Client: How can a nanobody hold a patch of helix, strand and loop where greasy side chains, charges and polar backbone lie side by side? My target is a bacterial nucleotidyltransferase domain-containing protein.

Target sequence: MAADLKTISETIKNYANDVRHVMPVDKVILFGSYAKGTATEQSDIDICFFLQSFLGKRRVDILYELLELTHKYKGVYFEPTVFPTEEIERGNPFVQEILRTGIEL

Starting nanobody: QVKLEESGGGSVQTGGSLRLTCAASGRTSSILIMGWFRQAPGKEREFVSGINIVLEITGYADSVKGRFTISRDNAKNTVDLQMNSLKPEDTAIYYCAAGDEGGNFRLEERFSYWGQGTQVTVSS

Modelled complex:
């Protein structure tokens, strides 16, 4: 099923807002094929959350919660990832590529 | 190649408004991001506002959020910056920029094409 780009953009913003309401989000970055303009109907929506705190939870538990929030969005395939905000200042190559190529929401 | 031409700069008093327009010509179909940067005397050029052309996602520097609005007219190949509630601190040369690599439009290095700039002066 194809949706126009305006609908996909609204869906991305809505998902990001859902997460902001339940977690201490500092920054949200859309990356991957949607950010680069190369996405197809089969492409996952790659989105990265930077949290001020994991509030004592493990990263995998946070990821599970992020995935649970995607279930109400039919016809799209979110692929969320998450890091603590301090990771922005570290030399993690994956994070630096996300920051270099992504679109902040 | 892509050419960018800014217009709409000028002088206004504090609290005033200006609308900047950037007209893109040439191979504009390759453009994925556009944005506005500014440079005040003696300072480094800084990000003001940007837009992803495909998804129409916009972003703003904190210092202008709520006062400036970026918009695009695809039919005219233009990007506008509406600047309201102007302050003397907004005085700068404003540059339009475009990039054919997508991604982070807050970073100058993502932009391959630049206009010559237009002066905005805000008096007290």
């Amino acid at each position: 099923m194809a949706a126009d780009l305006k609908t996909i953009s609204e869906t991305i913003k809505n998902y990001a807002n859902d997460v902001r309401h339940v977690m201490p989000v500092d920054k949200v970055i859309l990356f991957g094929s949607y950010a680069k303009g190369t996405a197809t109907e089969q492409s996952d929506i790659d989105i990265c959350f930077f949290l001020q705190s994991f509030l004592g939870k493990r990263r995998v538990d946070i990821l599970y919660e992020l995935l649970e929030l995607t279930h109400k969005y039919k016809g799209v395939y979110f692929e969320p990832t998450v890091f603590p905000t301090e990771e922005i200042e570290r030399g993690n190559p994956f994070v630096q590529e996300i920051l270099r190529t992504g679109i902040e929401l | 190649q892509v050419k960018l031409e800014e217009s709409g700069g000028g002088s206004v008093q504090t609290g005033g408004s200006l609308r900047l327009t950037c007209a893109a010509s040439g191979r504009t179909s390759s453009i994925l991001i556009m944005g506005w940067f500014r440079q005040a005397p003696g300072k480094e050029r800084e990000f003001v506002s940007g837009i992803n052309i495909v998804l129409e996602i916009t972003g703003y520097a904190d210092s202008v959020k709520g006062r400036f609005t970026i918009s695009r007219d695809n039919a005219k190949n233009t990007v506008d910056l509406q600047m309201n509630s102007l302050k003397p601190e907004d005085t700068a040369i404003y540059y339009c920029a475009a990039g054919d690599e997508g991604g982070n439009f807050r970073l100058e290095e993502r932009f391959s094409y630049w206009g010559q700039g237009t002066q905005v002066t805000v008096s007290s």

Consultant: Each kind of group needs a suitable partner to replace the water that binding strips away. All structures and binding effects here are computed predictions, not laboratory measurements. Numbering runs sequentially along each chain, without an antibody scheme. The starting design is our incumbent, the best so far, but it has no reliable pose, so its contacts are unknown.

Client: True or false: E56P, in the binder's CDR2 loop, boosts affinity.

Consultant: False; predicted affinity goes down, and the pose stays uncertain. Proline may restrict the loop unfavorably.

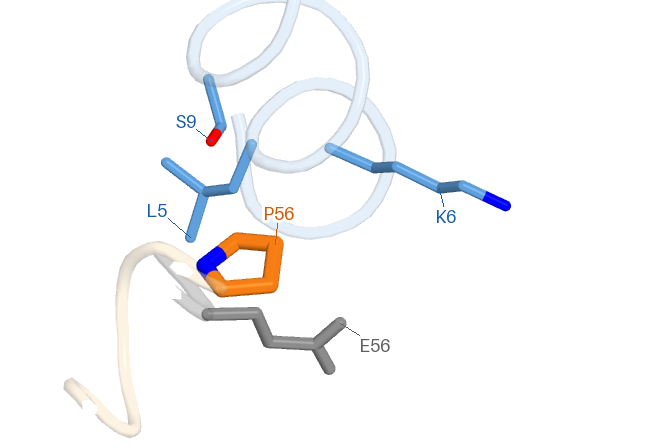
E56P near target Leu5, Lys6 and Ser9, with the old side chain gray, the new one orange and target residues blue. The close-ups each come from a single predicted structure, whose polar contacts are dashed; the text goes by what most predictions agree on, which may be fewer bonds.

Client: Would I57L, next door, tighten or loosen the grip?

Consultant: Loosen it, in the prediction. No dependable pose explains why moving a side-chain branch matters.

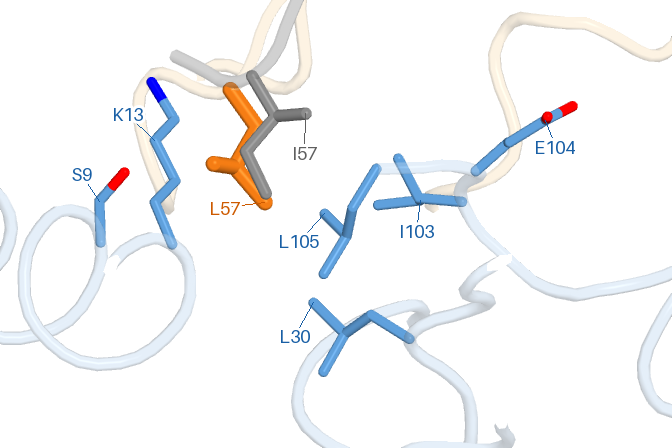
I57L with target Leu30, Ile103 and Leu105.

Client: Does a mutant combining L32F in CDR1 and G103R in CDR3 bind more tightly or more loosely than the incumbent?

Consultant: More loosely, as modelled, still without a clear pose. Both substitutions add bulk, but neither can be blamed alone.

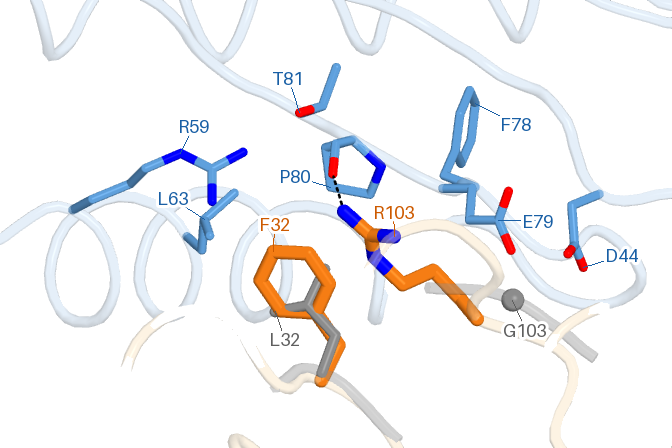
L32F and G103R, with the old binder laid onto the new pose, and target Asp44, Phe78 and Glu79.

Client: Is binding better after I57S, or not?

Consultant: It is predicted to be worse. Placement remains uncertain, and lost hydrophobicity is at most a partial reason, since leucine also falls short.

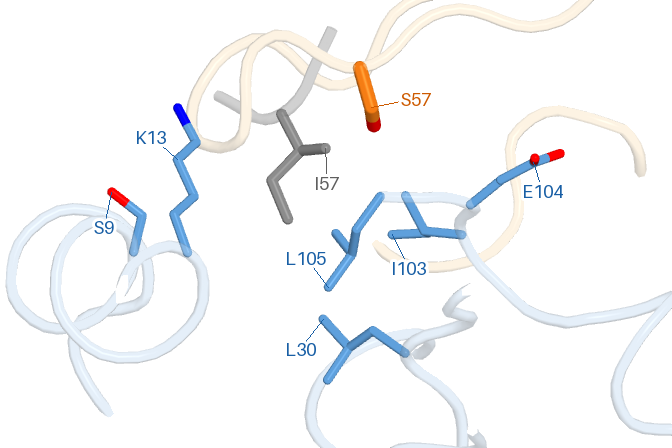
I57S with target Lys13, Ile103 and Leu105.

Client: Does G103N compromise recognition?

Consultant: Yes, predicted recognition suffers. No convincing pose emerges, but the loop may need glycine's flexibility.

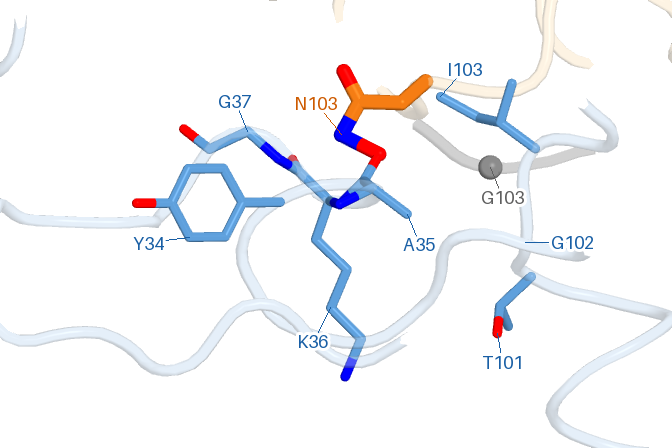
G103N with target Tyr34, Ala35 and Lys36.

Client: Does N104S, shortening a polar CDR3 side chain, reduce binding?

Consultant: Yes, it reduces computed binding, with no trustworthy contacts to say why.

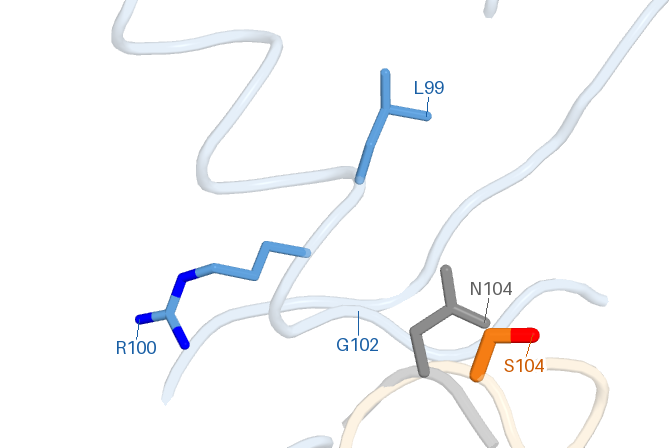
N104S with target Leu99, Arg100 and Gly102.

Client: True or false: L55Q, in CDR2, raises affinity.

Consultant: False; expected affinity falls. The pose is unresolved, so a need for a nonpolar side chain here is only a guess.

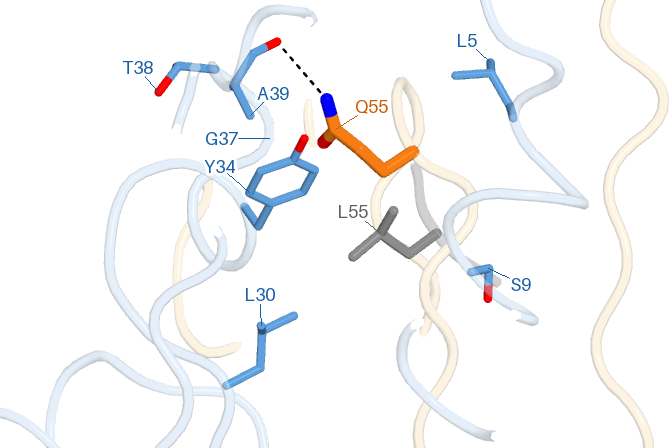
L55Q with target Leu5, Ser9 and Tyr34.

Client: Would G102Y, in CDR3, tighten or loosen the hold?

Consultant: Loosen it, by prediction. This mutant also lacks a settled pose; perhaps the ring crowds the loop.

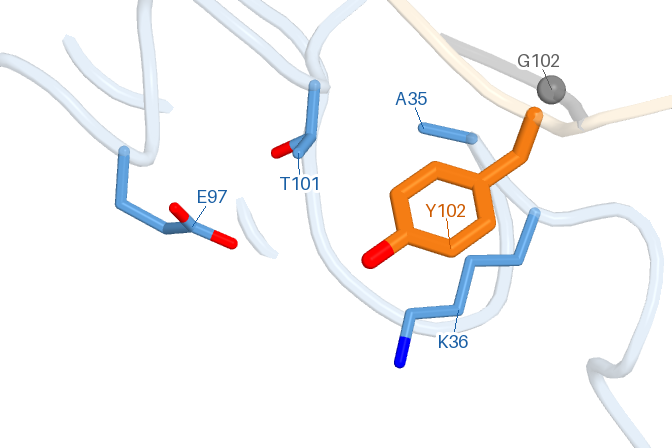
G102Y with target Ala35, Lys36 and Thr101.

Client: Does the I57Q mutant bind more tightly or more loosely than the incumbent?

Consultant: More loosely, as computed, with placement still doubtful. Leucine, serine and glutamine all trail isoleucine, hinting that its particular shape matters.

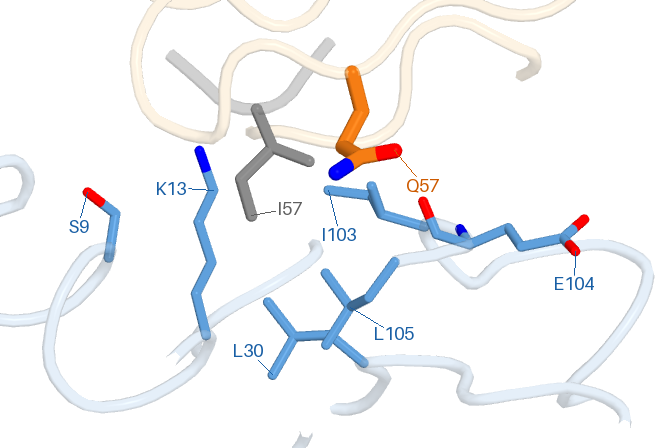
I57Q with target Ile103, Glu104 and Leu105.

Client: Is binding better after V54A, in CDR2, or not?

Consultant: Far better, the prediction says, and this mutant becomes the incumbent. A credible pose appears, in which binder Ala54 only grazes target Leu5. So slight a contact hardly explains the gain; removing two methyl groups may let the loop settle against the target.

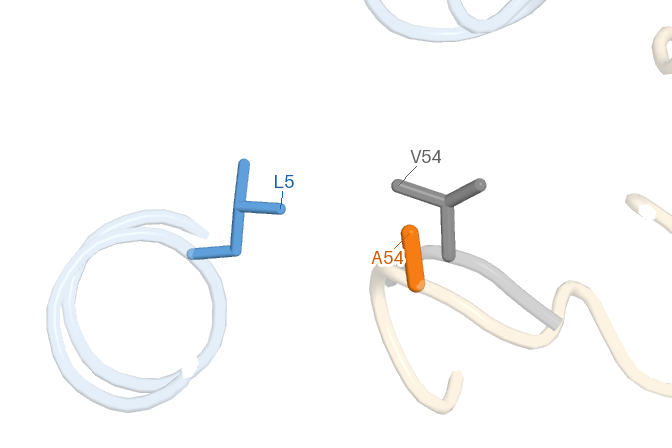
V54A with target Leu5.

Client: With V54A kept, binder Asn104 hydrogen-bonds to target Leu99's backbone, rests against Arg100 and Thr101, and pairs backbones with Thr101. Does N104V compromise recognition?

Consultant: Yes, predicted recognition is badly compromised, and the pose becomes unreliable. Valine's side chain cannot hydrogen-bond, which probably contributes.

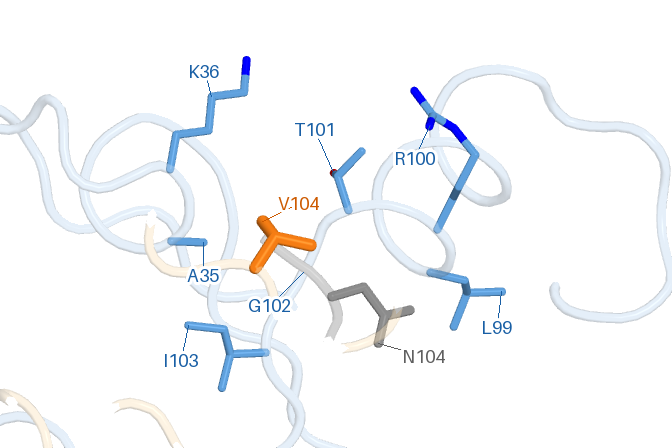
N104V with target Leu99, Arg100 and Thr101.

Client: Binder Leu107, in CDR3, lies against target Arg100. Does L107F reduce binding?

Consultant: Yes, modelled binding drops sharply, and no clear pose remains. Aromatic rings can stack on arginine, but this spot may fit leucine's shape better.

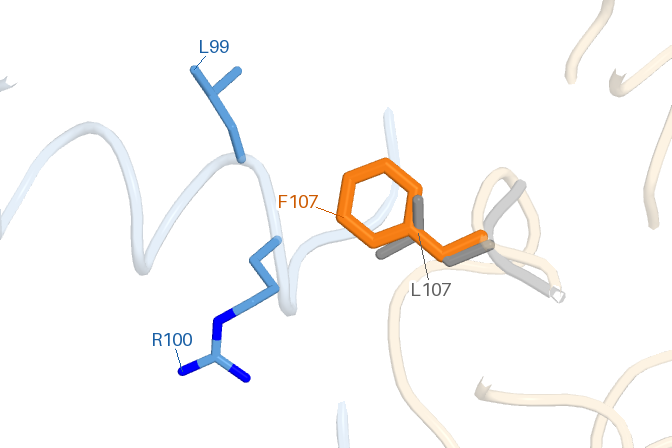
L107F with target Leu99 and Arg100.

Client: Binder Ile31, in CDR1, has no lasting target contact, while Asn52, in CDR2, leans on target Ile103. True or false: I31L with N52A boosts affinity.

Consultant: True, predicted affinity rises, and both join the incumbent. Leu31 still makes no consistent contact, and Ala52 merely brushes target Ile103. Removing a polar amide from beside a greasy side chain may help, but neither substitution is assessed alone.

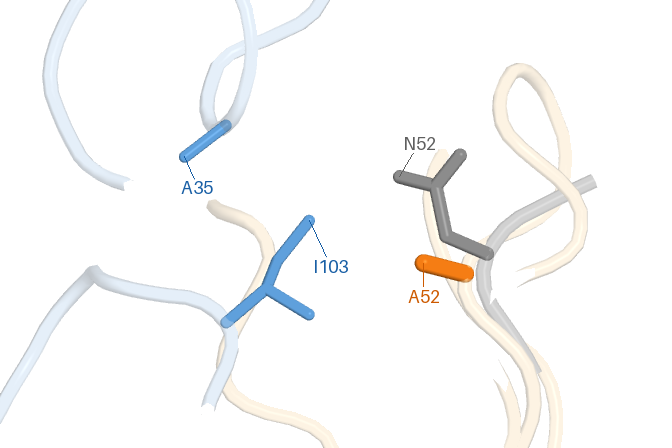
N52A with target Ala35 and Ile103.

Client: Binder Ser112, in CDR3, makes no regular contact with the target. Would S112K tighten or loosen the grip?

Consultant: Tighten it, as modelled, so it is carried forward. Lys112 finds no steady partner either, leaving the gain unexplained by contacts.

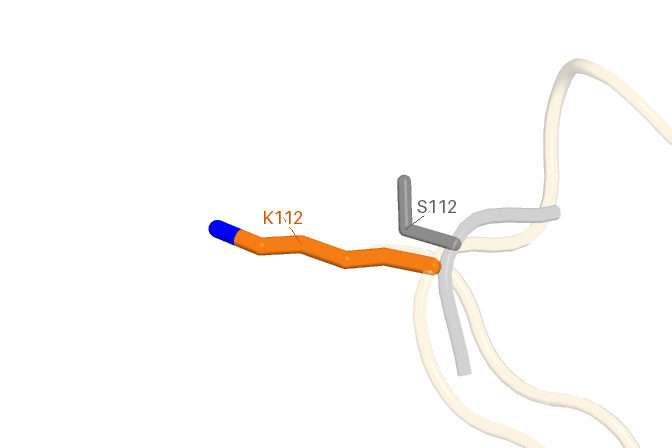
S112K, with no target residue close enough to draw.

Client: Binder Asn104 now hydrogen-bonds to target Leu99's backbone, pairs backbones with Thr101 and Gly102, and presses on Thr101. In this setting, does N104S bind more tightly or more loosely than the incumbent?

Consultant: Far more loosely, by prediction. Ser104 keeps only the backbone bond to target Gly102. Elsewhere, binder Ala52 settles onto target Ile103, while binder Leu55 loses target Leu5. Serine is probably too short to replace the amide; together with the valine result, that suggests both reach and hydrogen bonding matter.

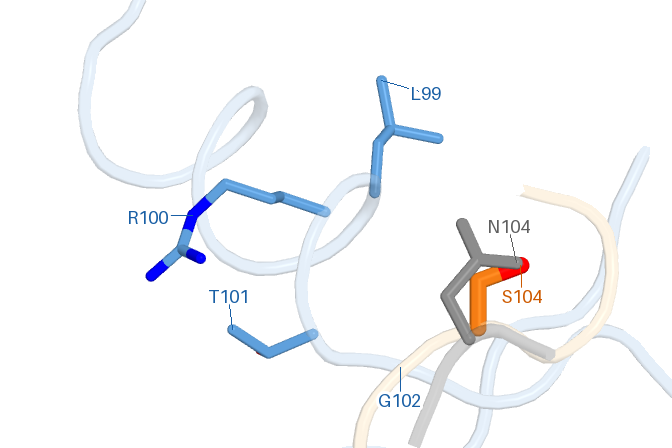
N104S with target Leu99, Thr101 and Gly102.

Client: Back to binder Leu107, which touches target Arg100. Is binding better after L107P, or not?

Consultant: It is predicted to be much worse. Pro107 holds no stable target contact, probably because its ring lacks leucine's reach and constrains the backbone. Binder Ala52 gains packing against target Ile103, evidently without compensating.

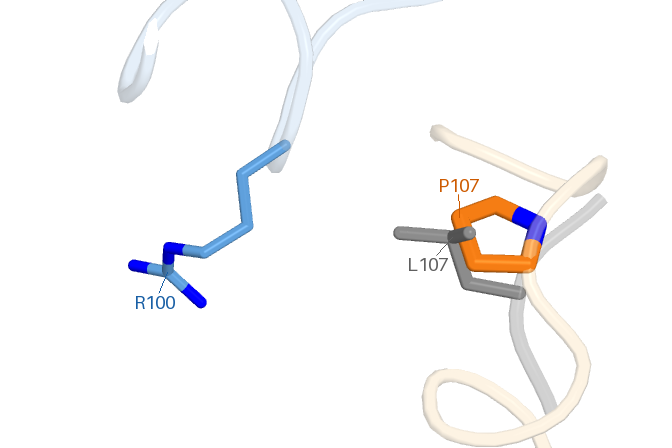
L107P with target Arg100.

Client: Binder Phe105, in CDR3, sits against target Ile103. Does F105T compromise recognition?

Consultant: Yes, severely, in the prediction, and the mutant cannot be placed reliably. Small, polar threonine likely cannot cover that hydrophobic side chain as the ring does.

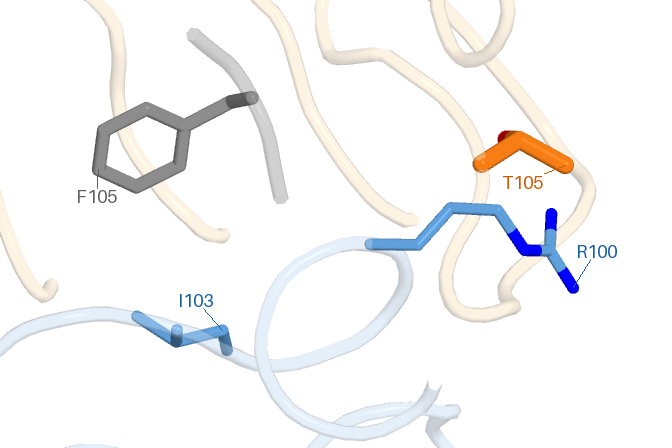
F105T, laid onto the earlier design's pose, with target Arg100 and Ile103.

Client: Which design is best overall?

Consultant: The one carrying I31L, N52A, V54A and S112K. Its predicted binding is far better than the starting design's, with moderate confidence in the interface.

Final sequence: QVKLEESGGGSVQTGGSLRLTCAASGRTSSLLIMGWFRQAPGKEREFVSGIAIALEITGYADSVKGRFTISRDNAKNTVDLQMNSLKPEDTAIYYCAAGDEGGNFRLEERFKYWGQGTQVTVSS

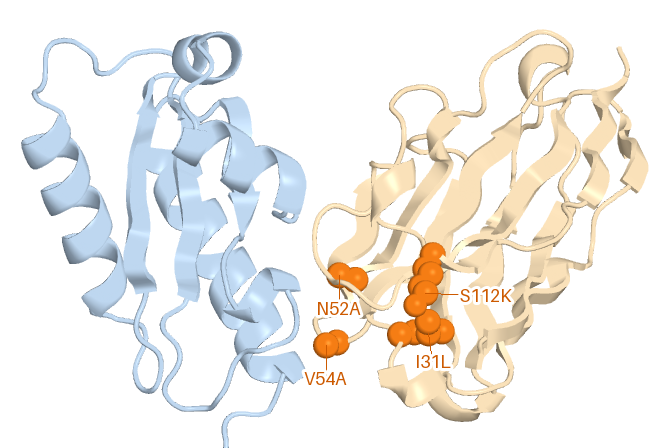
The whole final complex, with the target pale blue, the binder pale orange and side chains that differ from the start as orange spheres.

Client: What does this target want from a binder?

Consultant: The predictions favor hydrophobic packing alongside hydrogen bonds to the target's backbone. In CDR2, that means leucine at 55, which nestles against target Leu5, Ser9 and Tyr34 and bonds to Ser9 through its backbone, and isoleucine at 57, against target Ile103 and Leu105. In CDR3, binder Gly103 pairs backbones with target Ala35. Substitutions at those three positions come only from designs without a reliable pose, so their lessons are tentative.

The evidence is firmer for asparagine at binder 104, bonding to the backbone of target Leu99, Thr101 and Gly102; a large hydrophobic ring at 105, over target Ile103; and leucine at 107, against target Arg100. Binder Arg110 also lies near that arginine, a possible repulsion that no mutant examines.

The predictions also favor a small alanine at binder 54, lysine at 112, and Leu31 and Ala52 as a pair, although these make little or no contact. They argue against restoring valine at 54, giving up the amide at 104, shrinking 105 to threonine, or putting phenylalanine or proline at 107.